The target is an ArsR family transcriptional regulator from Burkholderiales. Its binding site centres on a long loop rich in prolines and acidic residues, flanked by helical segments and a strand hairpin.

Target sequence: MPLLRVLEVLANAQRLEILRKLKTPGSFPPQDEGDPLVDGVCVSSIQEGQGLAFSTTSKYLADLASVGLVTVKRAGRWSYYRRDERAIAALAKRMAREL

Starting antibody Fv: VH: QVQLVQSGAEVKKPGASVKVSCKAFGYTFTDHSIHWVRQAPGQGLEWVGWINPDAGRTNYAQKFQGRVTMTRDTSISTAYMELSRLRSDDTAVYYCARGTREGGRRIPGAYWGQGTMVTVSS VL: DIQMTQSPSSVSASVGDRVTIACRASQSVANWLNWYQQRPGKAPQLLIYAASNLHSGVPSRFSGSGSGTDFTLTINSLQPEDFATYYCQQLLISPRTFGGGTKLEIK

Here is the predicted structure of the unmutated complex.
């Protein structure tokens, strides 16, 4: 993944905040099913926590996933997102080397 | 308007199985998960697990893992909980429950079935 | 598993009294806590969600507070219909454990 594409995805205040808040999944509103620490946080909880439209929330999460910073678990129409801590740690090391 | 209607009381012997049903009315069945909670006579509430009726995905409390099976039939908007190898301490009222959404906020535990008494006795 | 400890286990009170019920989690559950009322022979009914929000139709004499590990349900000016058992439940991680309950009895 080109570093520029990762940085373009991160160059948005809402996407950064989503990523940061996923460090403490309990900071999002409660969800009906799934464990936020194990399964991830569902899109509707992220939507509510950020005060965003559903389509915007889905797009931002897809953007983060497209550069490998979050993972998704799907169950029917339901999607749950978690940080990819290995990918984020690798990004931090990459930035230290290349910048 | 939202209603969860459960099957009738059951009397079982130790070692048998029981299958409790929970029929949903007044909403799109696959939009909300169903949670199962039990209450032994004179005791508190105990969470058993949940089922996502859209995908059929389940999660069970560890104490029931291997003995409980949660299923659904989306064509009749019905969830099921089957508990096998029954013991006398499985005697309880079994409830199904679902959440709701108010003002864009998810609210677990807003609707409950009437409960199903399961009695296990020798 | 997250252990939920309710206190007191029972309380005797009169109509018009103010009652406080405590719920403590063995580890942080953030604000992922519900309160329920259960009348004898009935299913539980949701009172408070996300620690402090009143469910639709719940009288304003009920309030919830707290976050993390320590939570409180307060009932101001008890009414005859408030004599019931009250449960907290954490919703952060499976099993979604309940407190042991608090039975509120008429004095």
């Amino acid at each position: 993944m080109p570093l520029l594409r990762v940085l373009e995805v991160l160059a948005n205040a809402q996407r950064l905040e989503i990523l940061r808040k996923l460090k403490t999944p309990g900071s999002f509103p409660p969800q009906d099913e799934g464990d936020p620490l194990v399964d991830g946080v569902c899109v509707s909880s992220i939507q509510e926590g950020q005060g965003l439209a559903f389509s915007t929330t889905s797009k931002y999460l897809a953007d983060l996933a497209s550069v490998g910073l979050v993972t998704v678990k799907r169950a029917g129409r339901w999607s749950y997102y978690r940080r990819d801590e290995r990918a984020i740690a690798a990004l931090a090391k990459r930035m230290a080397r290349e910048l | 308007q939202v209603q969860l209607v459960q099957s009738g009381a059951e009397v079982k012997k130790p070692g048998a199985s029981v299958k409790v049903s929970c029929k949903a009315f007044g909403y799109t069945f696959t939009d909300h998960s169903i949670h199962w909670v039990r209450q032994a006579p004179g005791q508190g509430l105990e969470w058993v697990g949940w089922i996502n009726p859209d995908a059929g995905r389940t999660n069970y409390a560890q104490k029931f893992q291997g003995r409980v099976t949660m299923t659904r039939d989306t064509s009749i908007s019905t969830a099921y909980m089957e508990l096998s190898r029954l013991r006398s301490d499985d005697t309880a009222v079994y409830y199904c429950a679902r959440g709701t959404r108010e003002g864009g906020r998810r609210i677990p535990g807003a609707y409950w079935g009437q409960g199903t008494m399961v009695t296990v006795s020798s | 598993d997250i252990q939920m400890t309710q206190s007191p286990s029972s309380v005797s009170a009169s109509v018009g009294d103010r009652v406080t019920i405590a719920c403590r989690a063995s580890q942080s559950v953030a604000n992922w806590l519900n309160w329920y009322q259960q009348r004898p022979g009935k299913a539980p009914q949701l009172l408070i969600y996300a620690a402090s929000n009143l469910h639709s139709g719940v009288p304003s004499r009920f309030s919830g507070s707290g976050s993390g590990t320590d939570f409180t349900l307060t009932i101001n000016s008890l009414q005859p219909e408030d004599f019931a058992t009250y449960y907290c439940q954490q919703l952060l991680i499976s099993p979604r454990t309940f407190g042991g309950g608090t039975k509120l009895e008429i004095k």

All structures and binding outcomes here are computed, and none has been checked by experiment. Binder residues are marked VH or VL, and unmarked residues belong to the target. Numbering runs sequentially along each chain. Each round mutates the reference, meaning the best design so far.

## Round 1: VH N52W

Problem: VH N52 lies against E33 and hydrogen bonds to it. Does VH N52W leave binding intact?

Solution: No, predicted binding is severely impaired. The binder has no reliable placement, probably because tryptophan is too bulky for this polar spot.

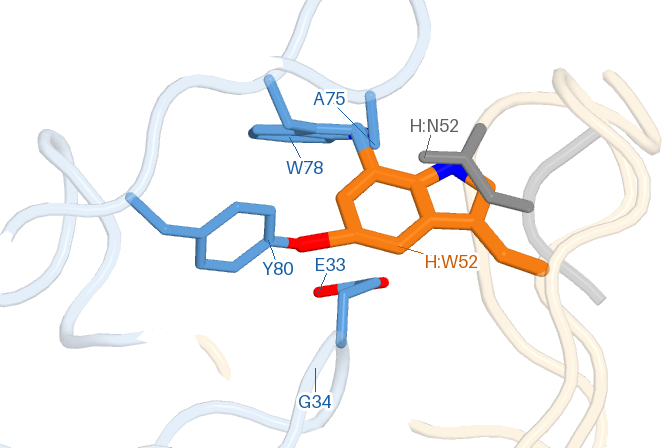
VH N52W, with the old side chain gray, the new one orange, and target residues including E33 and W78 blue. Throughout, dashed lines are the polar contacts of just the one model drawn; the text goes by what most predictions agree on, which may be fewer bonds.

## Round 2: VH R106L

Problem: VH R106 forms a salt bridge with D32 and touches W78. Is VH R106L worse at binding than the reference?

Solution: No, it is predicted to be better and becomes the reference. Leucine rests against Q31 and D32, suggesting that a compact nonpolar fit outweighs the salt bridge.

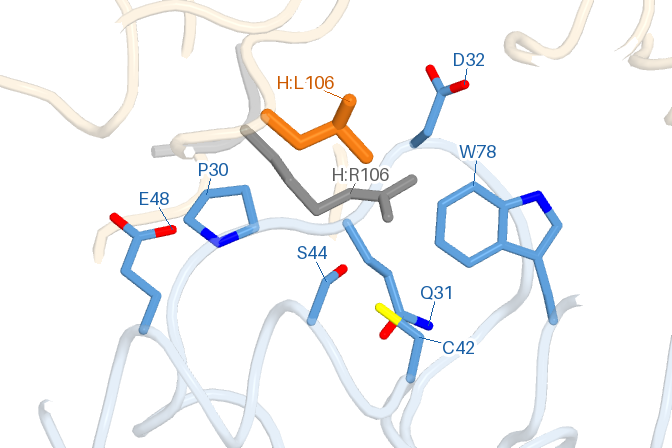
VH R106L beside Q31, D32, E48 and W78.

## Round 3: VH N52H

Problem: Suppose VH N52H replaces the asparagine that hydrogen bonds to E33. Does the Fv become a poorer binder?

Solution: Yes, a far poorer one in the prediction. Histidine still touches E33 but bonds to W78 instead, while VH S33 loses its backbone bond to D32 and VH A55 leaves A75. As with tryptophan, a ring probably disturbs the fit around E33.

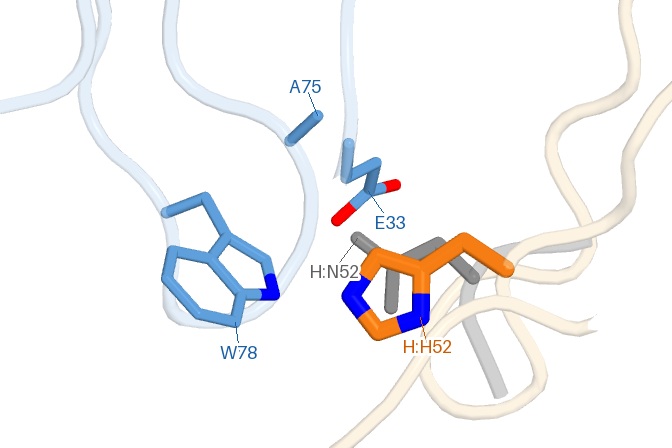
VH N52H beside E33, A75 and W78.

## Round 4: VL R96H

Problem: VL R96 hydrogen bonds to the backbone of Q31 and D32. Say what VL R96H does to the interaction.

Solution: It greatly loosens the modelled interaction. Histidine only grazes D35 and seems too short to reach that backbone.

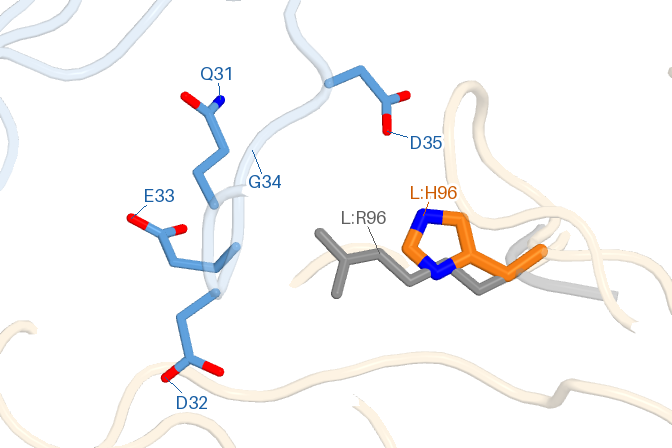
VL R96H beside Q31, D32 and D35.

## Round 5: VL A30H

Problem: VL A30 rests against G26. Does VL A30H leave binding intact?

Solution: Yes, and predicted binding improves, so the mutation is kept. Histidine also touches G26, while VL I93 loses its packing against L37. These contacts do not explain the gain.

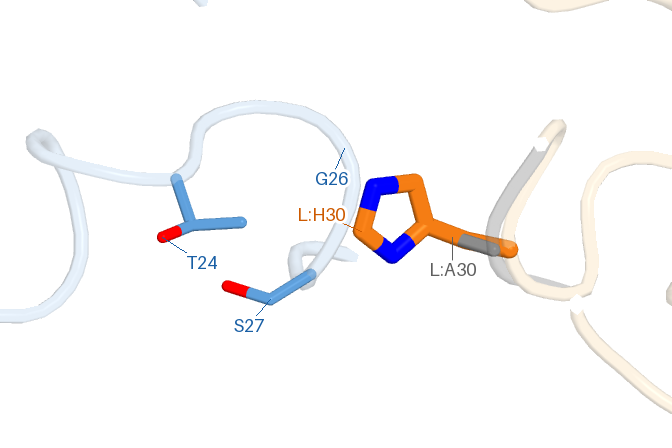
VL A30H near T24, G26 and S27.

## Round 6: VH S33R

Problem: VH S33 hydrogen bonds to E33. Is VH S33R worse at binding than the reference?

Solution: Yes, it is predicted to be far worse. No dependable complex emerges. Although arginine complements the loop's charge, there is probably no room for it.

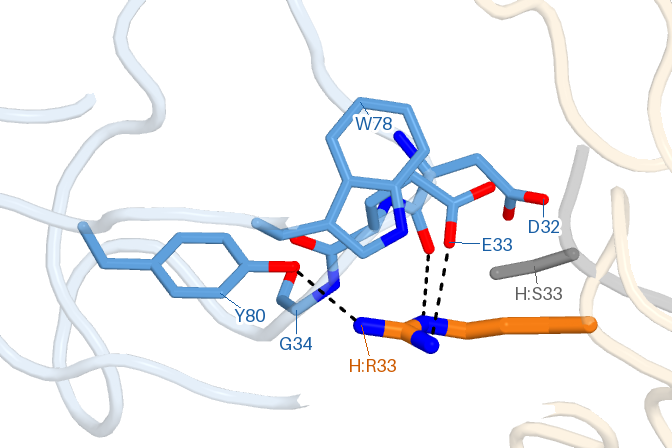
VH S33R near D32, E33 and W78.

## Round 7: VL R96L

Problem: Suppose VL R96L removes the arginine holding the Q31 and D32 backbone. Does the Fv become a poorer binder?

Solution: Yes, it is expected to be much poorer. Its position on the target becomes uncertain, plausibly because a leucine side chain cannot donate hydrogen bonds.

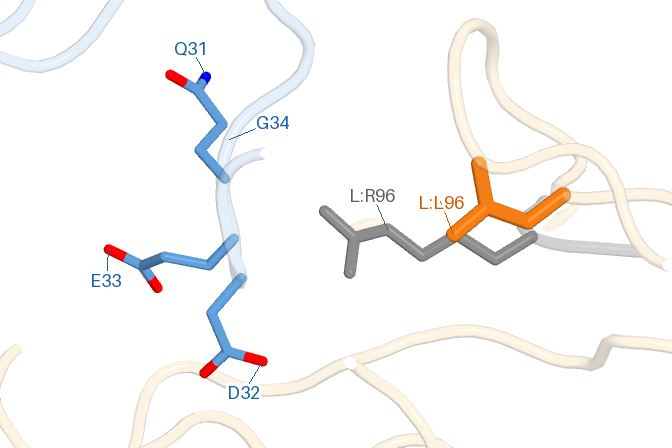
VL R96L near Q31 through G34.

## Round 8: VL H30S

Problem: VL H30 lies against G26. Say what VL H30S does to the interaction.

Solution: It loosens the predicted interaction, so histidine stays. Serine keeps the G26 contact and adds a bond to its backbone, and VL I93 regains L37. The contacts leave the decline unexplained, though histidine's broader surface may matter.

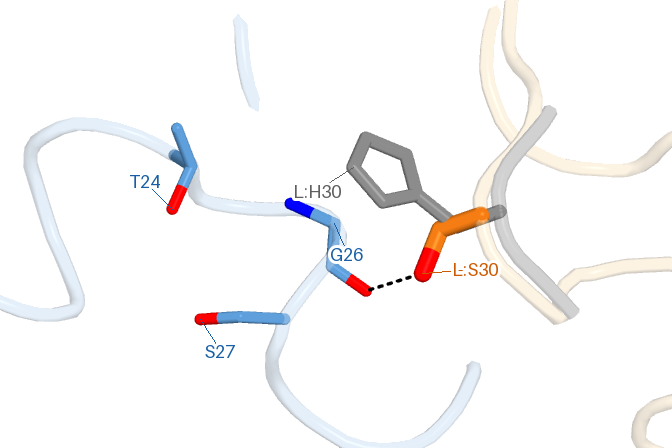
VL H30S near T24, G26 and S27.

## Round 9: VL R96K

Problem: VL R96 bonds to the Q31 and D32 backbone. Does VL R96K leave binding intact?

Solution: No, computed binding drops sharply. Lysine forms a salt bridge with D35 instead, and VH H35 loses its bond to the D32 backbone. Taken with histidine and leucine, this suggests that charge alone cannot replace arginine's reach and branched hydrogen bond donors.

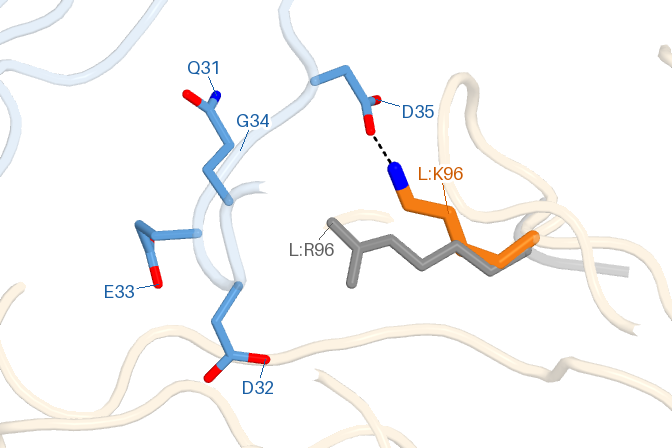
VL R96K beside Q31, D32 and D35.

## Round 10: VL L92F

Problem: VL L92 touches P36. Is VL L92F worse at binding than the reference?

Solution: No, it is modelled as better and is carried forward. Phenylalanine spans G26, P36 and L37, so its flat ring probably covers this nonpolar patch more fully.

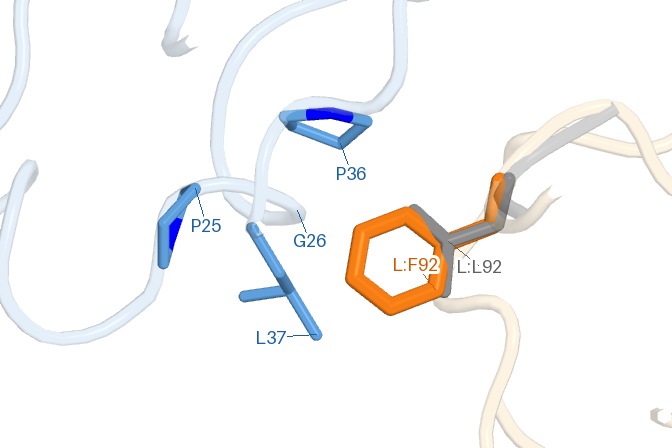
VL L92F with G26, P36 and L37.

## Round 11: VH H32G

Problem: VH H32 only brushes D32. Suppose VH H32G is present. Does the Fv become a poorer binder?

Solution: No, the prediction is a better one, which becomes the reference. Glycine makes scant contact with D32 and W78, but VH R101 gains a hydrogen bond to S44. Removing the ring may let the neighbouring CDR-H3 loop settle.

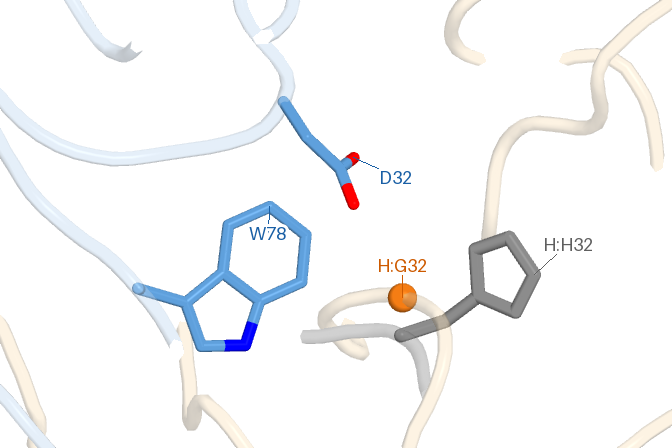
VH H32G with D32 and W78.

## Round 12: VL F92R

Problem: VL F92 covers G26, P36 and L37. Say what VL F92R does to the interaction.

Solution: It greatly loosens the computed interaction. Arginine keeps only G26. Despite new contacts elsewhere, the bonds from VH S33 to E33 and VH R101 to S44 disappear. A charged group probably suits this patch less than leucine or phenylalanine does.

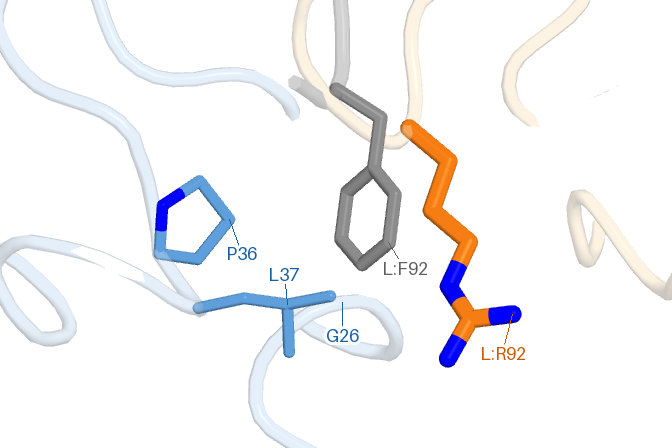
VL F92R with G26, P36 and L37.

## Round 13: VL A50Y

Problem: VL A50 sits against P30. Does VL A50Y leave binding intact?

Solution: No, predicted binding suffers badly. Tyrosine touches P29 and P30 and hydrogen bonds to E48, while VH N52 loses its packing against W78. The contacts hardly explain so large a drop, but the added bulk may shift the Fv.

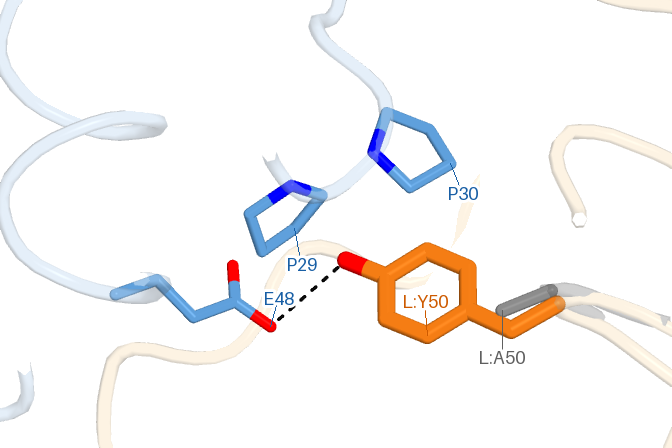
VL A50Y beside P29, P30 and E48.

## Round 14: VH R57H

Problem: VH R57 forms a salt bridge with D39, bonds to Y80, touches A75 and lies near the positive K73. Is VH R57H worse at binding than the reference?

Solution: No, they are predicted to be comparable, and the reference stands. Histidine keeps only A75, and VH N52 stops packing against W78. Reduced repulsion from K73 may offset the losses.

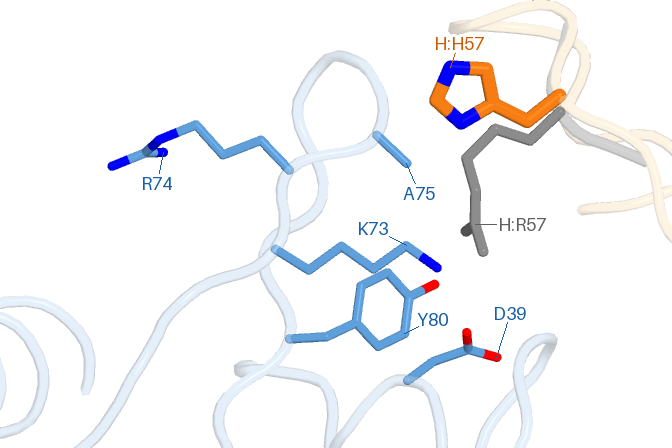
VH R57H near D39, K73, A75 and Y80.

## Round 15: VL I93T

Problem: VL I93 now only grazes D35 and L37. Suppose VL I93T is present. Does the Fv become a poorer binder?

Solution: No, it is expected to be about as good, and the mutation is not kept. Threonine settles against D35 while VL S94 loses a hydrogen bond there, apparently an even trade.

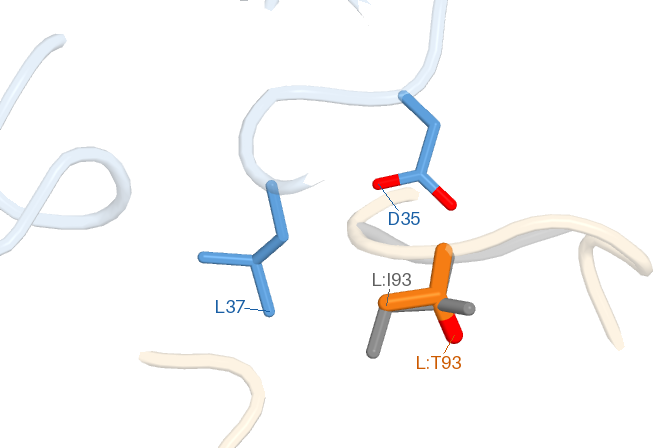
VL I93T near D35 and L37.

## Round 16: VH A55I

Problem: VH A55 lightly touches A75 and G76. Say what VH A55I does to the interaction.

Solution: Nothing notable; the modelled interaction holds and alanine stays. Isoleucine packs more closely against these residues, but VH D54 loses its bond to the R77 backbone, perhaps cancelling the benefit.

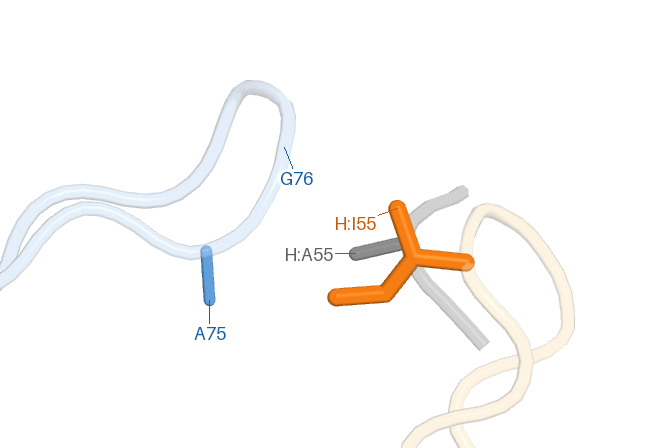
VH A55I beside A75 and G76.

## Round 17: VH S33N

Problem: VH S33 hydrogen bonds to E33 and, through its own backbone, to D32. Does VH S33N leave binding intact?

Solution: No, it impairs predicted binding. Asparagine adds a bond to the D32 backbone but loses the one to E33. Nearby contacts rearrange, and VH W50 stops packing against E33. As with arginine, extra size probably disturbs how E33 is held.

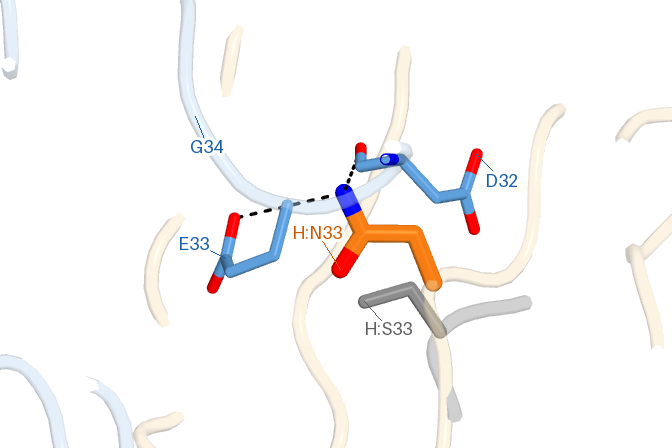
VH S33N with D32, E33 and G34.

## Round 18: VL W32L

Problem: VL W32 bonds to the G26 and F28 backbone and lies against G26, P29, P30, Q31 and P36. Is VL W32L worse at binding than the reference?

Solution: Yes, it is computed to be worse. Leucine touches only G26 and P30, and among other shifts VL R96 loses its D32 bond. Tryptophan's broad ring and hydrogen bonding likely suit this proline-lined surface better.

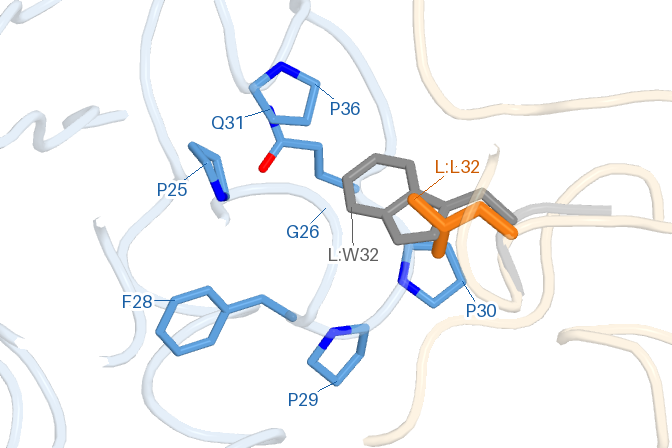
VL W32L with G26, F28, P29, P30 and P36.

## The resulting design

The best design combines VH H32G/R106L with VL A30H/L92F. It is predicted to bind far better than the start, with a confidently modelled interface.

Final sequence: VH: QVQLVQSGAEVKKPGASVKVSCKAFGYTFTDGSIHWVRQAPGQGLEWVGWINPDAGRTNYAQKFQGRVTMTRDTSISTAYMELSRLRSDDTAVYYCARGTREGGRLIPGAYWGQGTMVTVSS VL: DIQMTQSPSSVSASVGDRVTIACRASQSVHNWLNWYQQRPGKAPQLLIYAASNLHSGVPSRFSGSGSGTDFTLTINSLQPEDFATYYCQQLFISPRTFGGGTKLEIK

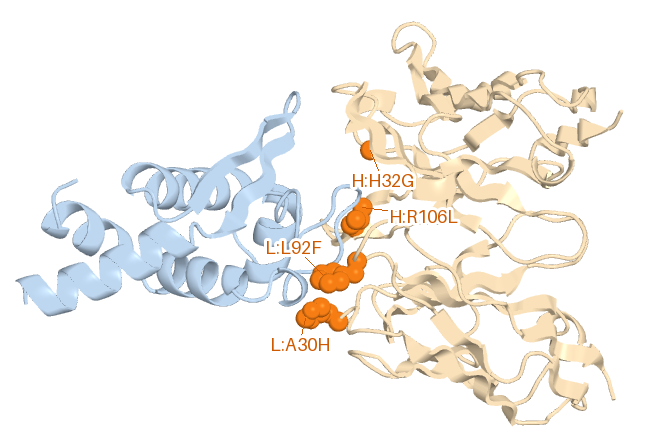
The whole final complex, with the target pale blue, the binder pale orange and the side chains that differ from the start as orange spheres.

The predictions favor a precise polar fit around Q31 to E33: arginine at VL 96 to reach the backbone, with serine at VH 33 and asparagine at VH 52 to hold E33. For the glycine and proline surface they favor rings, namely tryptophan at VL 32, phenylalanine at VL 92 and histidine at VL 30. Leucine suits VH 106 and glycine suits VH 32, while VH 55, VH 57 and VL 93 tolerate the mutations tried.

They disfavor extra bulk at VH 33, VH 52 and VL 50, arginine at VL 92, and even a conservative lysine at VL 96. Although this loop is acidic, predicted binding benefits more from matching its shape and hydrogen bonds than from adding positive charge.